Interviewer: The target is a DUF1465 family protein from Hyphomicrobiales.

Its sequence: MASPTSKETASAVTVDFGSRFAESEPFDRIYQEGMRLIEETAAYLDGDGRHESAGLPQLVAVAYATESMRLTTRLMQLASWLLLQRAEKNREMSPEEIRFERGRIDLAELGAGAAIEGAEDLPATLRDLVRRSLRLHERIMRLDGMLRDDTRTVPRPVPSPARERVDRLRDAFGTASE

The starting minibinder: MIKKLEELADRAKELYEELQDIAEEMKKNDPSAEEIAKLEKEAEPLLEENQQILSDAIEILKEIESEDDS

This is the structural model for those sequences.
């Protein structure tokens, strides 16, 4: 029973998936959507969002700050992922460097997350930006899953100094609260 | 570059985690108006830094875009 069918054709077709995807039209659309979403978010938070948040009830104003920061974190990590794929296209990073940096992005933590009390009363623009960021996140998770299936064994990365400090604080707080 | 953007993302995550403690207090305790006002005041500087993080990220992304413009 040792004969997995001779679908070596399929294997040959997918050999360059990562680099061919970065040059593809679907990648261009996701990349442009991500950049536009970041621009719109920054313009909103620095513009109309300042006025709209000032008029919110205090409970909703805290929810506004919480969701805005969660949105920013999500967008920054998604942008990092998109730039890694673009850096591969431009040959600015080696495949080993790209694999290392992509492994540092924990896409699973960027989803919807915990419900925020008062979020249903947030300004419509902010709610729309959040919704669009979650749709972008979902698309990127699917693409990342396909890329990881092509590279099964990824070595453990060397921790950065900043990441090590964050990890130490997280361990200290986690142990202390339990 | 990518490292600068990752540093901004790490800082944004730190701000979010600090504010999560504030949000959890409001979720758990049904705080008084005085407590809510205090939490809102604690959140203001975090929100200002978050807006700066996005502005800094936009500048990085625009630099990258202009280098790749064909």
């Amino acid at each position: 029973m040792a004969s997995p069918t001779s679908k070596e054709t399929a294997s040959a077709v997918t050999v360059d998936f990562g680099s061919r995807f970065a040059e593809s039209e679907p990648f261009d659309r996701i990349y442009q959507e991500g950049m536009r979403l970041i621009e719109e978010t920054a313009a909103y938070l620095d513009g109309d969002g300042r006025h709209e948040s000032a008029g919110l009830p205090q409970l909703v104003a805290v929810a506004y700050a919480t969701e805005s920061m969660r949105l920013t974190t999500r967008l920054m990590q998604l942008a990092s992922w998109l730039l890694l794929q673009r850096a591969e296209k431009n040959r600015e990073m080696s495949p080993e460097e790209i694999r290392f940096e992509r492994g540092r992005i924990d896409l699973a933590e960027l989803g919807a997350g915990a419900a925020i009390e008062g979020a249903e009363d947030l300004p419509a623009t902010l709610r729309d930006l959040v919704r669009r960021s979650l749709r972008l996140h979902e698309r990127i998770m699917r693409l990342d899953g396909m890329l990881r299936d092509d590279t099964r064994t990824v070595p453990r990365p060397v921790p950065s100094p900043a990441r090590e400090r964050v990890d130490r604080l997280r361990d200290a707080f986690g142990t202390a609260s339990e | 570059m990518i490292k600068k953007l990752e540093e901004l993302a790490d800082r944004a995550k730190e701000l979010y985690e600090e504010l999560q403690d504030i949000a959890e207090e409001m979720k758990k305790n049904d705080p008084s108006a005085e407590e809510i006002a205090k939490l809102e005041k604690e959140a203001e500087p975090l929100l200002e830094e978050n807006q700066q993080i996005l502005s800094d990220a936009i500048e990085i992304l625009k630099e990258i875009e202009s280098e790749d413009d064909s």

Designer: Every structure and outcome here is predicted by computation, not measured.

Interviewer: The first round is A33V, in the binder's second helix, where the alanine grazes the target's Q58. Is that positive, negative, or null for affinity?

Designer: Null, the prediction says. Valine also just grazes Q58, so the extra bulk apparently finds little to hold. The starting design remains the incumbent.

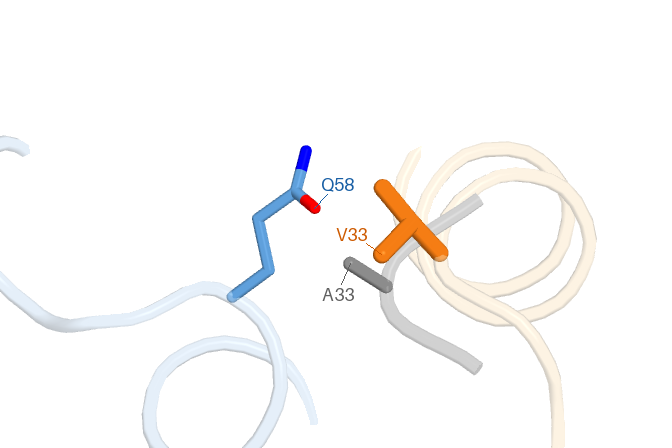
Binder mutation A33V beside target Q58, with the old side chain gray, the new one orange and target residues blue. Dashes in these pictures mark polar contacts in a single prediction; the description keeps to bonds found in a majority of the models.

Interviewer: Next is L47F/L61A, both in the second helix. L47 rests on the target's Y64 and A65, and L61 on its M35, I38 and L83. Beneficial, detrimental, or neutral?

Designer: Predicted detrimental, so the pair is dropped. The complex can't be modelled reliably. Phenylalanine may crowd its site, or alanine may leave a hydrophobic gap, but I can't separate the two.

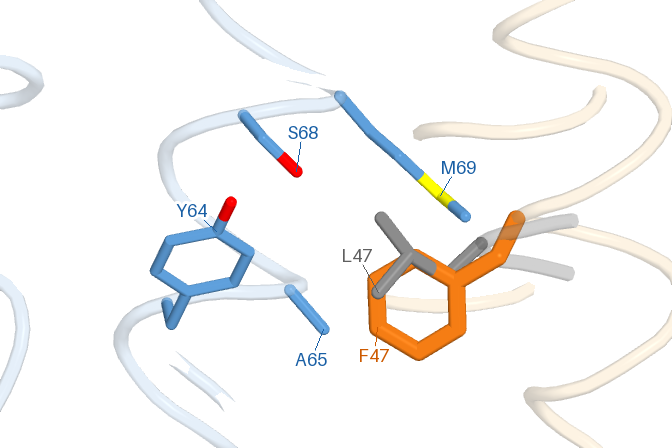
L47F with target Y64, A65, S68 and M69.

Interviewer: The binder's E48 forms a salt bridge with target R50. Could E48Y cost it some grip?

Designer: No, the predicted grip stays as before. Tyrosine only brushes R50, which suggests the bridge is dispensable. The incumbent stands.

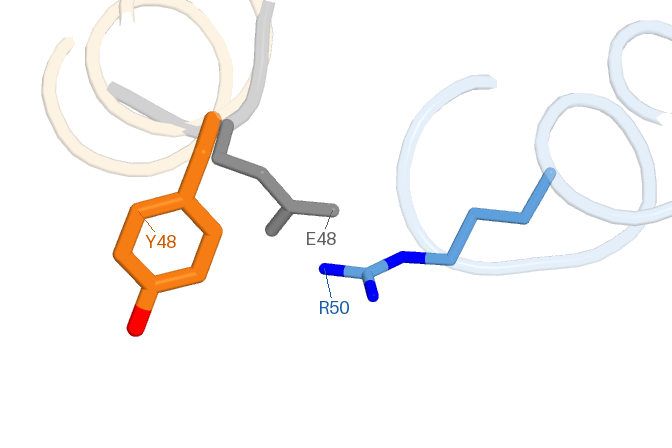
E48Y beside target R50.

Interviewer: In the first helix, A9 touches target M76, while A43 in the second has no stable contact. Does A9K/A43P hurt binding?

Designer: No, predicted binding is essentially unchanged, and neither is kept. Lysine reaches target M76 and Q77, and proline skims A65. Proline often strains helices, but the pair shows no net cost.

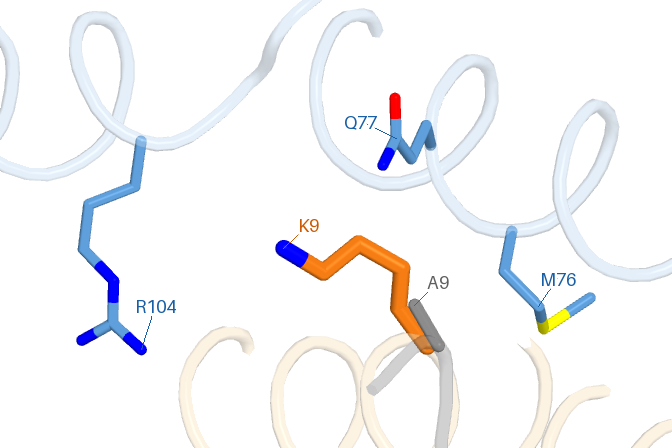
A9K with target M76, Q77 and R104.

Interviewer: Binder E40 hydrogen-bonds to target Q58 and lies against it and A61. How do you rate E40D?

Designer: Most likely null for predicted affinity, so E40 stays. The shorter aspartate makes no lasting contact, implying that those interactions contribute little.

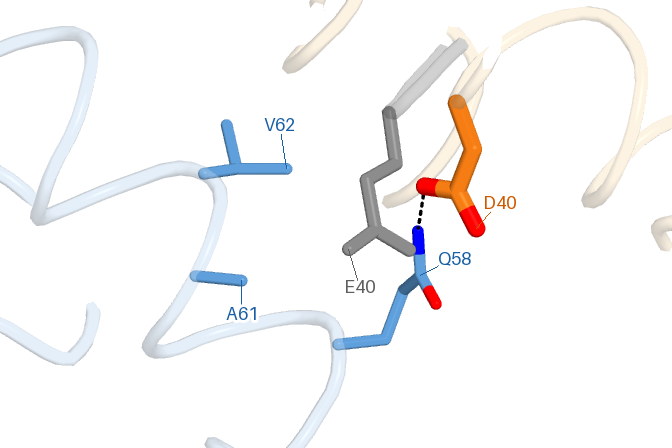
E40D with target Q58, A61 and V62.

Interviewer: Binder E6 makes a salt bridge to target R104 but sits near the like-charged E101. Which label fits E6D?

Designer: Neutral, by prediction, and it isn't adopted. Aspartate trades the bridge for a hydrogen bond to target S80 and remains near E101, perhaps an even exchange.

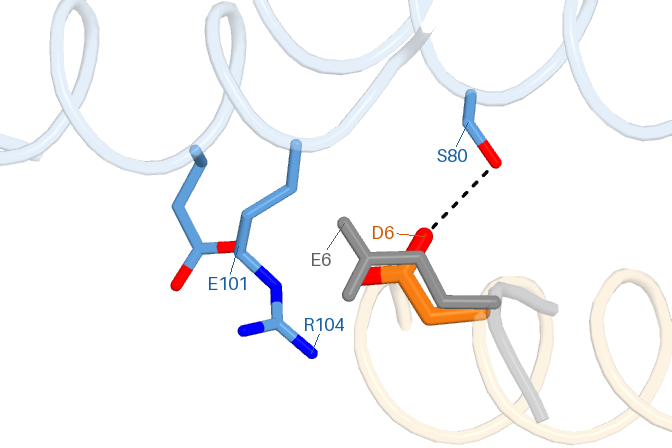
E6D with target S80, E101 and R104.

Interviewer: Near the binder's N-terminus, I2 nestles against target L83 and L84. Could I2V weaken its hold?

Designer: No, the modelled hold is about the same. Valine loses L83 but retains L84, which seems to be enough hydrophobic contact. The incumbent keeps I2.

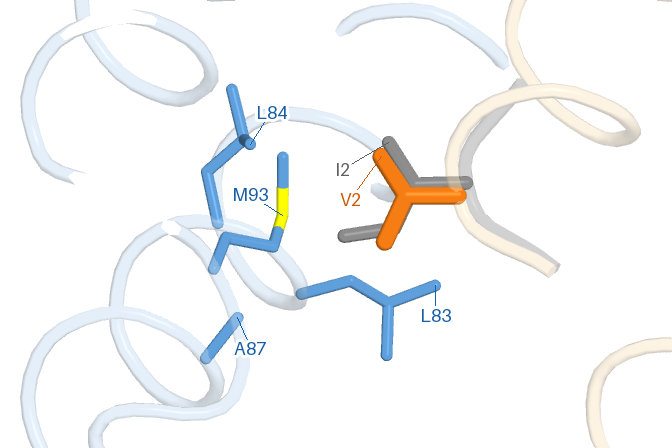
I2V with target L83, L84, A87 and M93.

Interviewer: A37, in the binder's second helix, lightly touches target Q58. Does A37P harm binding?

Designer: No, computed binding hardly moves. Proline has no consistent target contact, and there was probably little to lose. We stay with alanine.

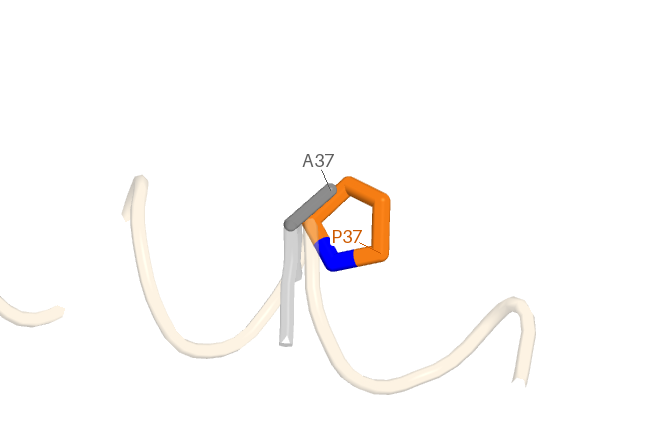
A37P, with the old binder laid onto the new pose and no target residue close enough to draw.

Interviewer: Binder L54 sits against target T41, A42 and T72. Is L54T positive, negative, or null?

Designer: Predicted null, so L54 remains. Threonine keeps only A42, and binder M26 loses target V62. However, binder A12 gains target T72, N50 hydrogen-bonds to the backbone of target S68, and Q51 settles against target R50. Those shifts may compensate.

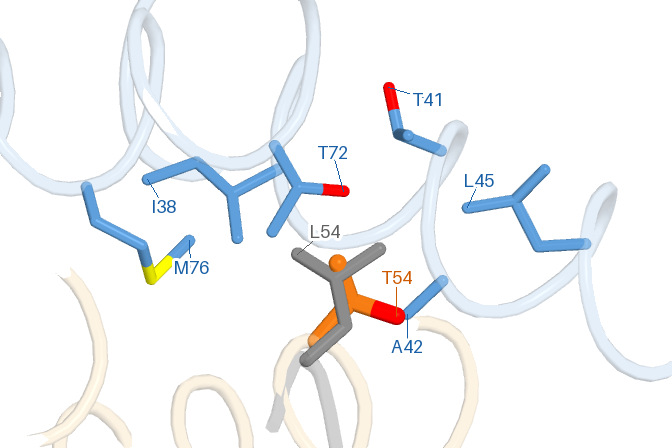
L54T with target I38, T41, A42, L45, T72 and M76.

Interviewer: Binder N50 lies against target M69 and T72, hydrogen-bonding to the latter. Choose a label for N50F.

Designer: Detrimental in the prediction, and it is discarded. No dependable binding arrangement emerges. My inference is that the ring is too large for this spot, and it cannot supply asparagine's hydrogen bond.

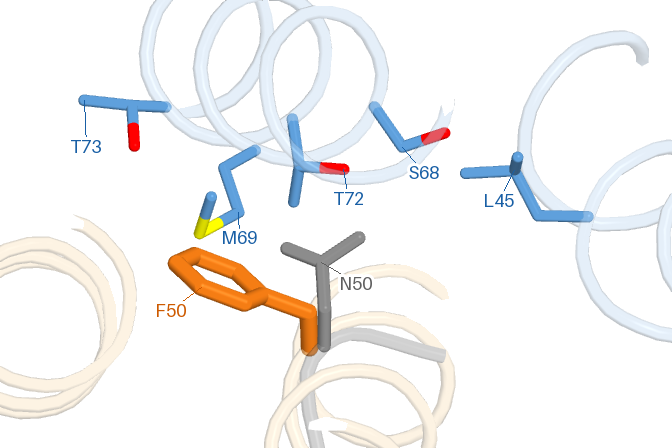
N50F with target L45, S68, M69, T72 and T73.

Interviewer: Now L47E/Q51R. L47 touches target Y64 and A65. Q51 rests on target L45 and hydrogen-bonds to its backbone and to R50. Could the pair cost some grip?

Designer: No, the predicted grip tightens, making this the new incumbent. E47 lies against target A65 and M69, and R51 along L45, D46 and R50. Arginine may suit the acidic D46, despite the like-charged R50, and both side chains can pack through their carbon stems. Neither mutation can be credited alone.

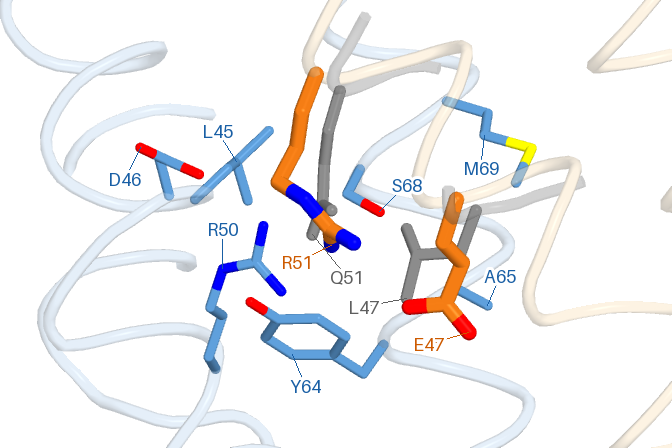
L47E/Q51R with target L45, D46, R50, Y64, A65, S68 and M69.

Interviewer: Near the binder's C-terminus, I64 contacts target L83 and has a backbone hydrogen bond with R86. Does I64V hurt?

Designer: No, it is predicted to help, and it joins the incumbent. Valine leans on both L83 and R86. Binder I53 gains target T72, while L61 loses target I38. The smaller side chain may let the helix seat differently.

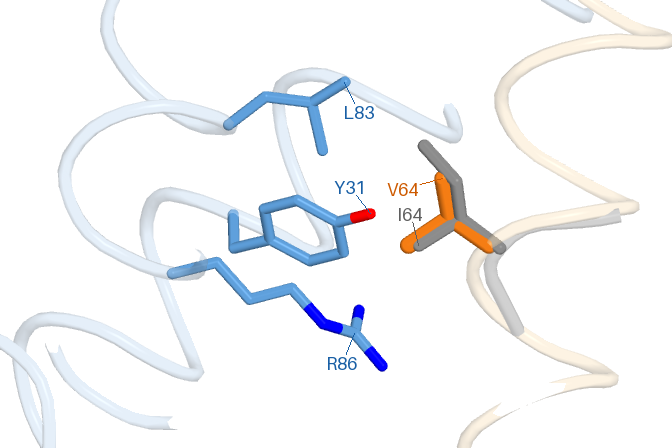
I64V with target Y31, L83 and R86.

Interviewer: Back to binder I2, still against target L83 and L84. How do you rate I2D?

Designer: Negative for predicted affinity, so I2 stays. Aspartate finds no steady partner. Further along the helix, binder A9 loses target Q77, K13 its backbone hydrogen bond with T73, and Y16 its contact with T66. A charge probably suits those leucines poorly, unsettling the helix.

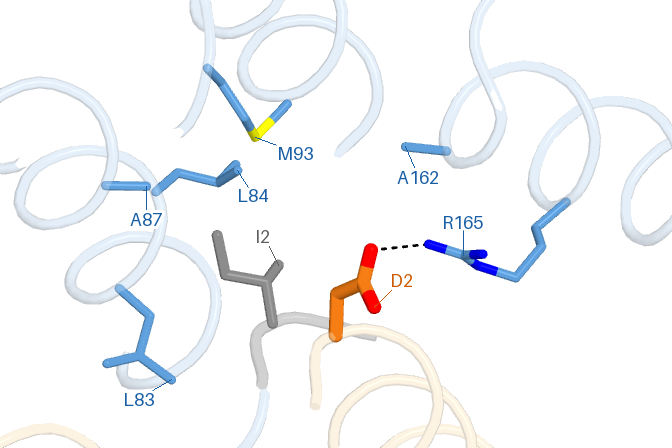
I2D with target L83, L84, A87, M93, A162 and R165.

Interviewer: Binder A43 has no stable contact with the target. Is A43K beneficial, detrimental, or neutral?

Designer: Beneficial, as modelled, and it is carried forward. Lysine reaches target A65. No salt bridge appears, so the gain plausibly comes from its long carbon stem spanning a gap that alanine and proline cannot fill.

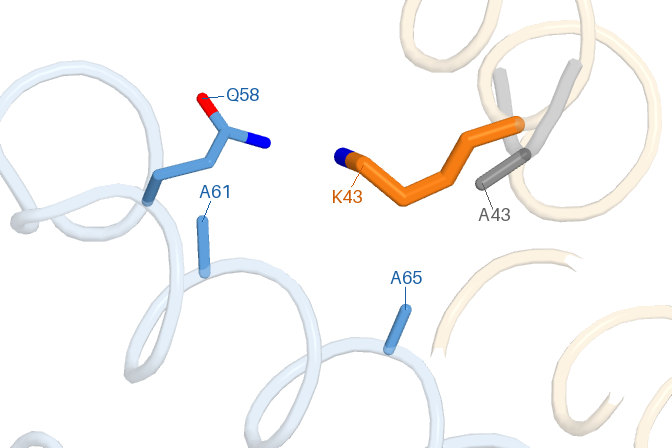
A43K with target Q58, A61 and A65.

Interviewer: Binder L61 now touches target M35 and L83. Could L61F loosen the grip?

Designer: No, the expected grip stays as before. The ring keeps both and adds target Y31 and A79. There seems to be room, but the contacts don't explain why filling it brings no gain. Leucine stays.

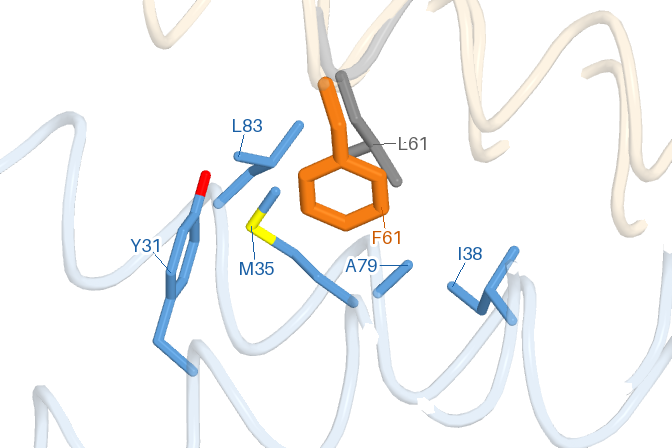
L61F with target Y31, M35, I38, A79 and L83.

Interviewer: L19, in the binder's first helix, rests on target A65, T66 and M69. Does L19I hurt binding?

Designer: No, it helps predicted binding and enters the incumbent. Isoleucine touches the same residues, so contacts alone don't explain it. Branching nearer the backbone may fit this surface better.

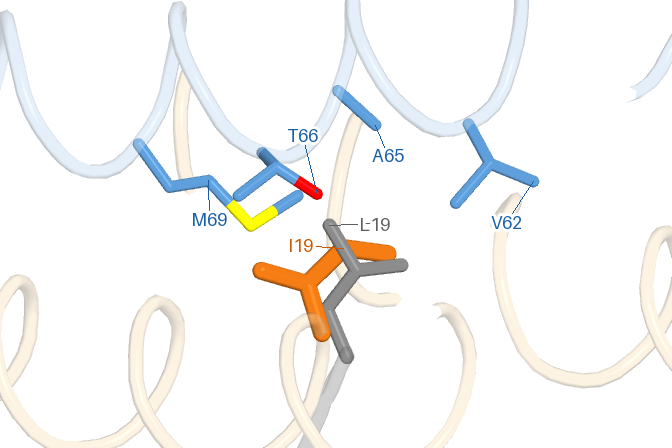
L19I with target V62, A65, T66 and M69.

Interviewer: Take I2F/D21A, both in the first helix. I2 contacts target L83 and L84, and D21 has no regular partner. Positive, negative, or null?

Designer: Predicted null, so neither is kept. F2 meets target S80, L84, M93 and E101, while A21 stays clear. Binder R51 and K62 gain salt bridges to target D46 and E39 respectively, and binder D68 escapes the like-charged E92. But binder A9 loses target Q77 and L61 loses L83, so the changes may cancel.

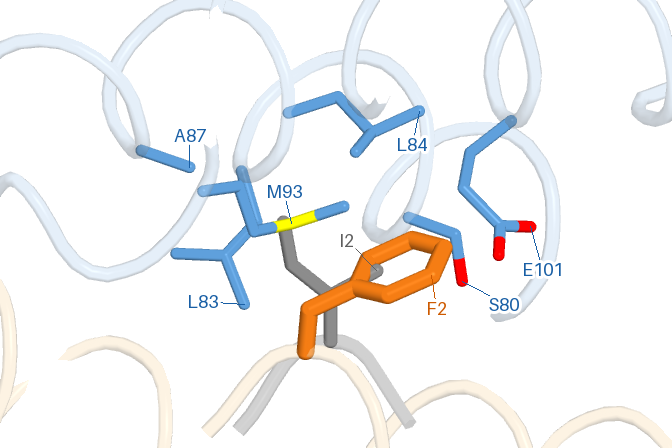
I2F with target S80, L83, L84, A87, M93 and E101.

Interviewer: Which design comes out best overall?

Designer: The one carrying L19I/A43K/L47E/Q51R/I64V. It is predicted to bind far better than the start, with a confidently modelled interface.

Its sequence: MIKKLEELADRAKELYEEIQDIAEEMKKNDPSAEEIAKLEKEKEPLEEENRQILSDAIEILKEVESEDDS

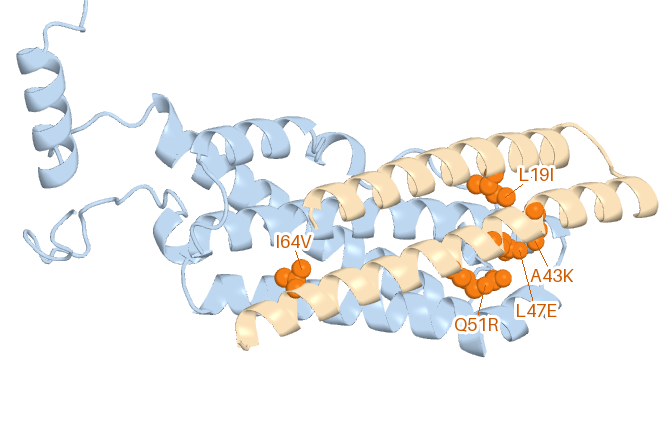
The final complex, with the target pale blue, the binder pale orange and side chains that differ from the start as orange spheres.

Interviewer: What does this target want from a binder?

Designer: The predictions favor two helices laid along its largely hydrophobic helical surface. On the first, they favor a hydrophobic residue at position 2 against target L84, and isoleucine at 19 against A65, T66 and M69. Binder Y16 also lies on M69 and hydrogen-bonds to R70, though it is never varied.

On the second helix, they favor lysine at 43 reaching target A65, glutamate at 47 together with arginine at 51, and the compact, polar asparagine at 50 bonding to target T72. Near target L83, leucine or phenylalanine serves at 61, and valine is preferred to isoleucine at 64. The substitutions tried singly at binder positions 6, 33, 37, 40, 48 and 54 make little predicted difference.

They argue against aspartate at 2, phenylalanine at 50, and the combination L47F/L61A. Touching more target residues does not by itself improve predicted binding.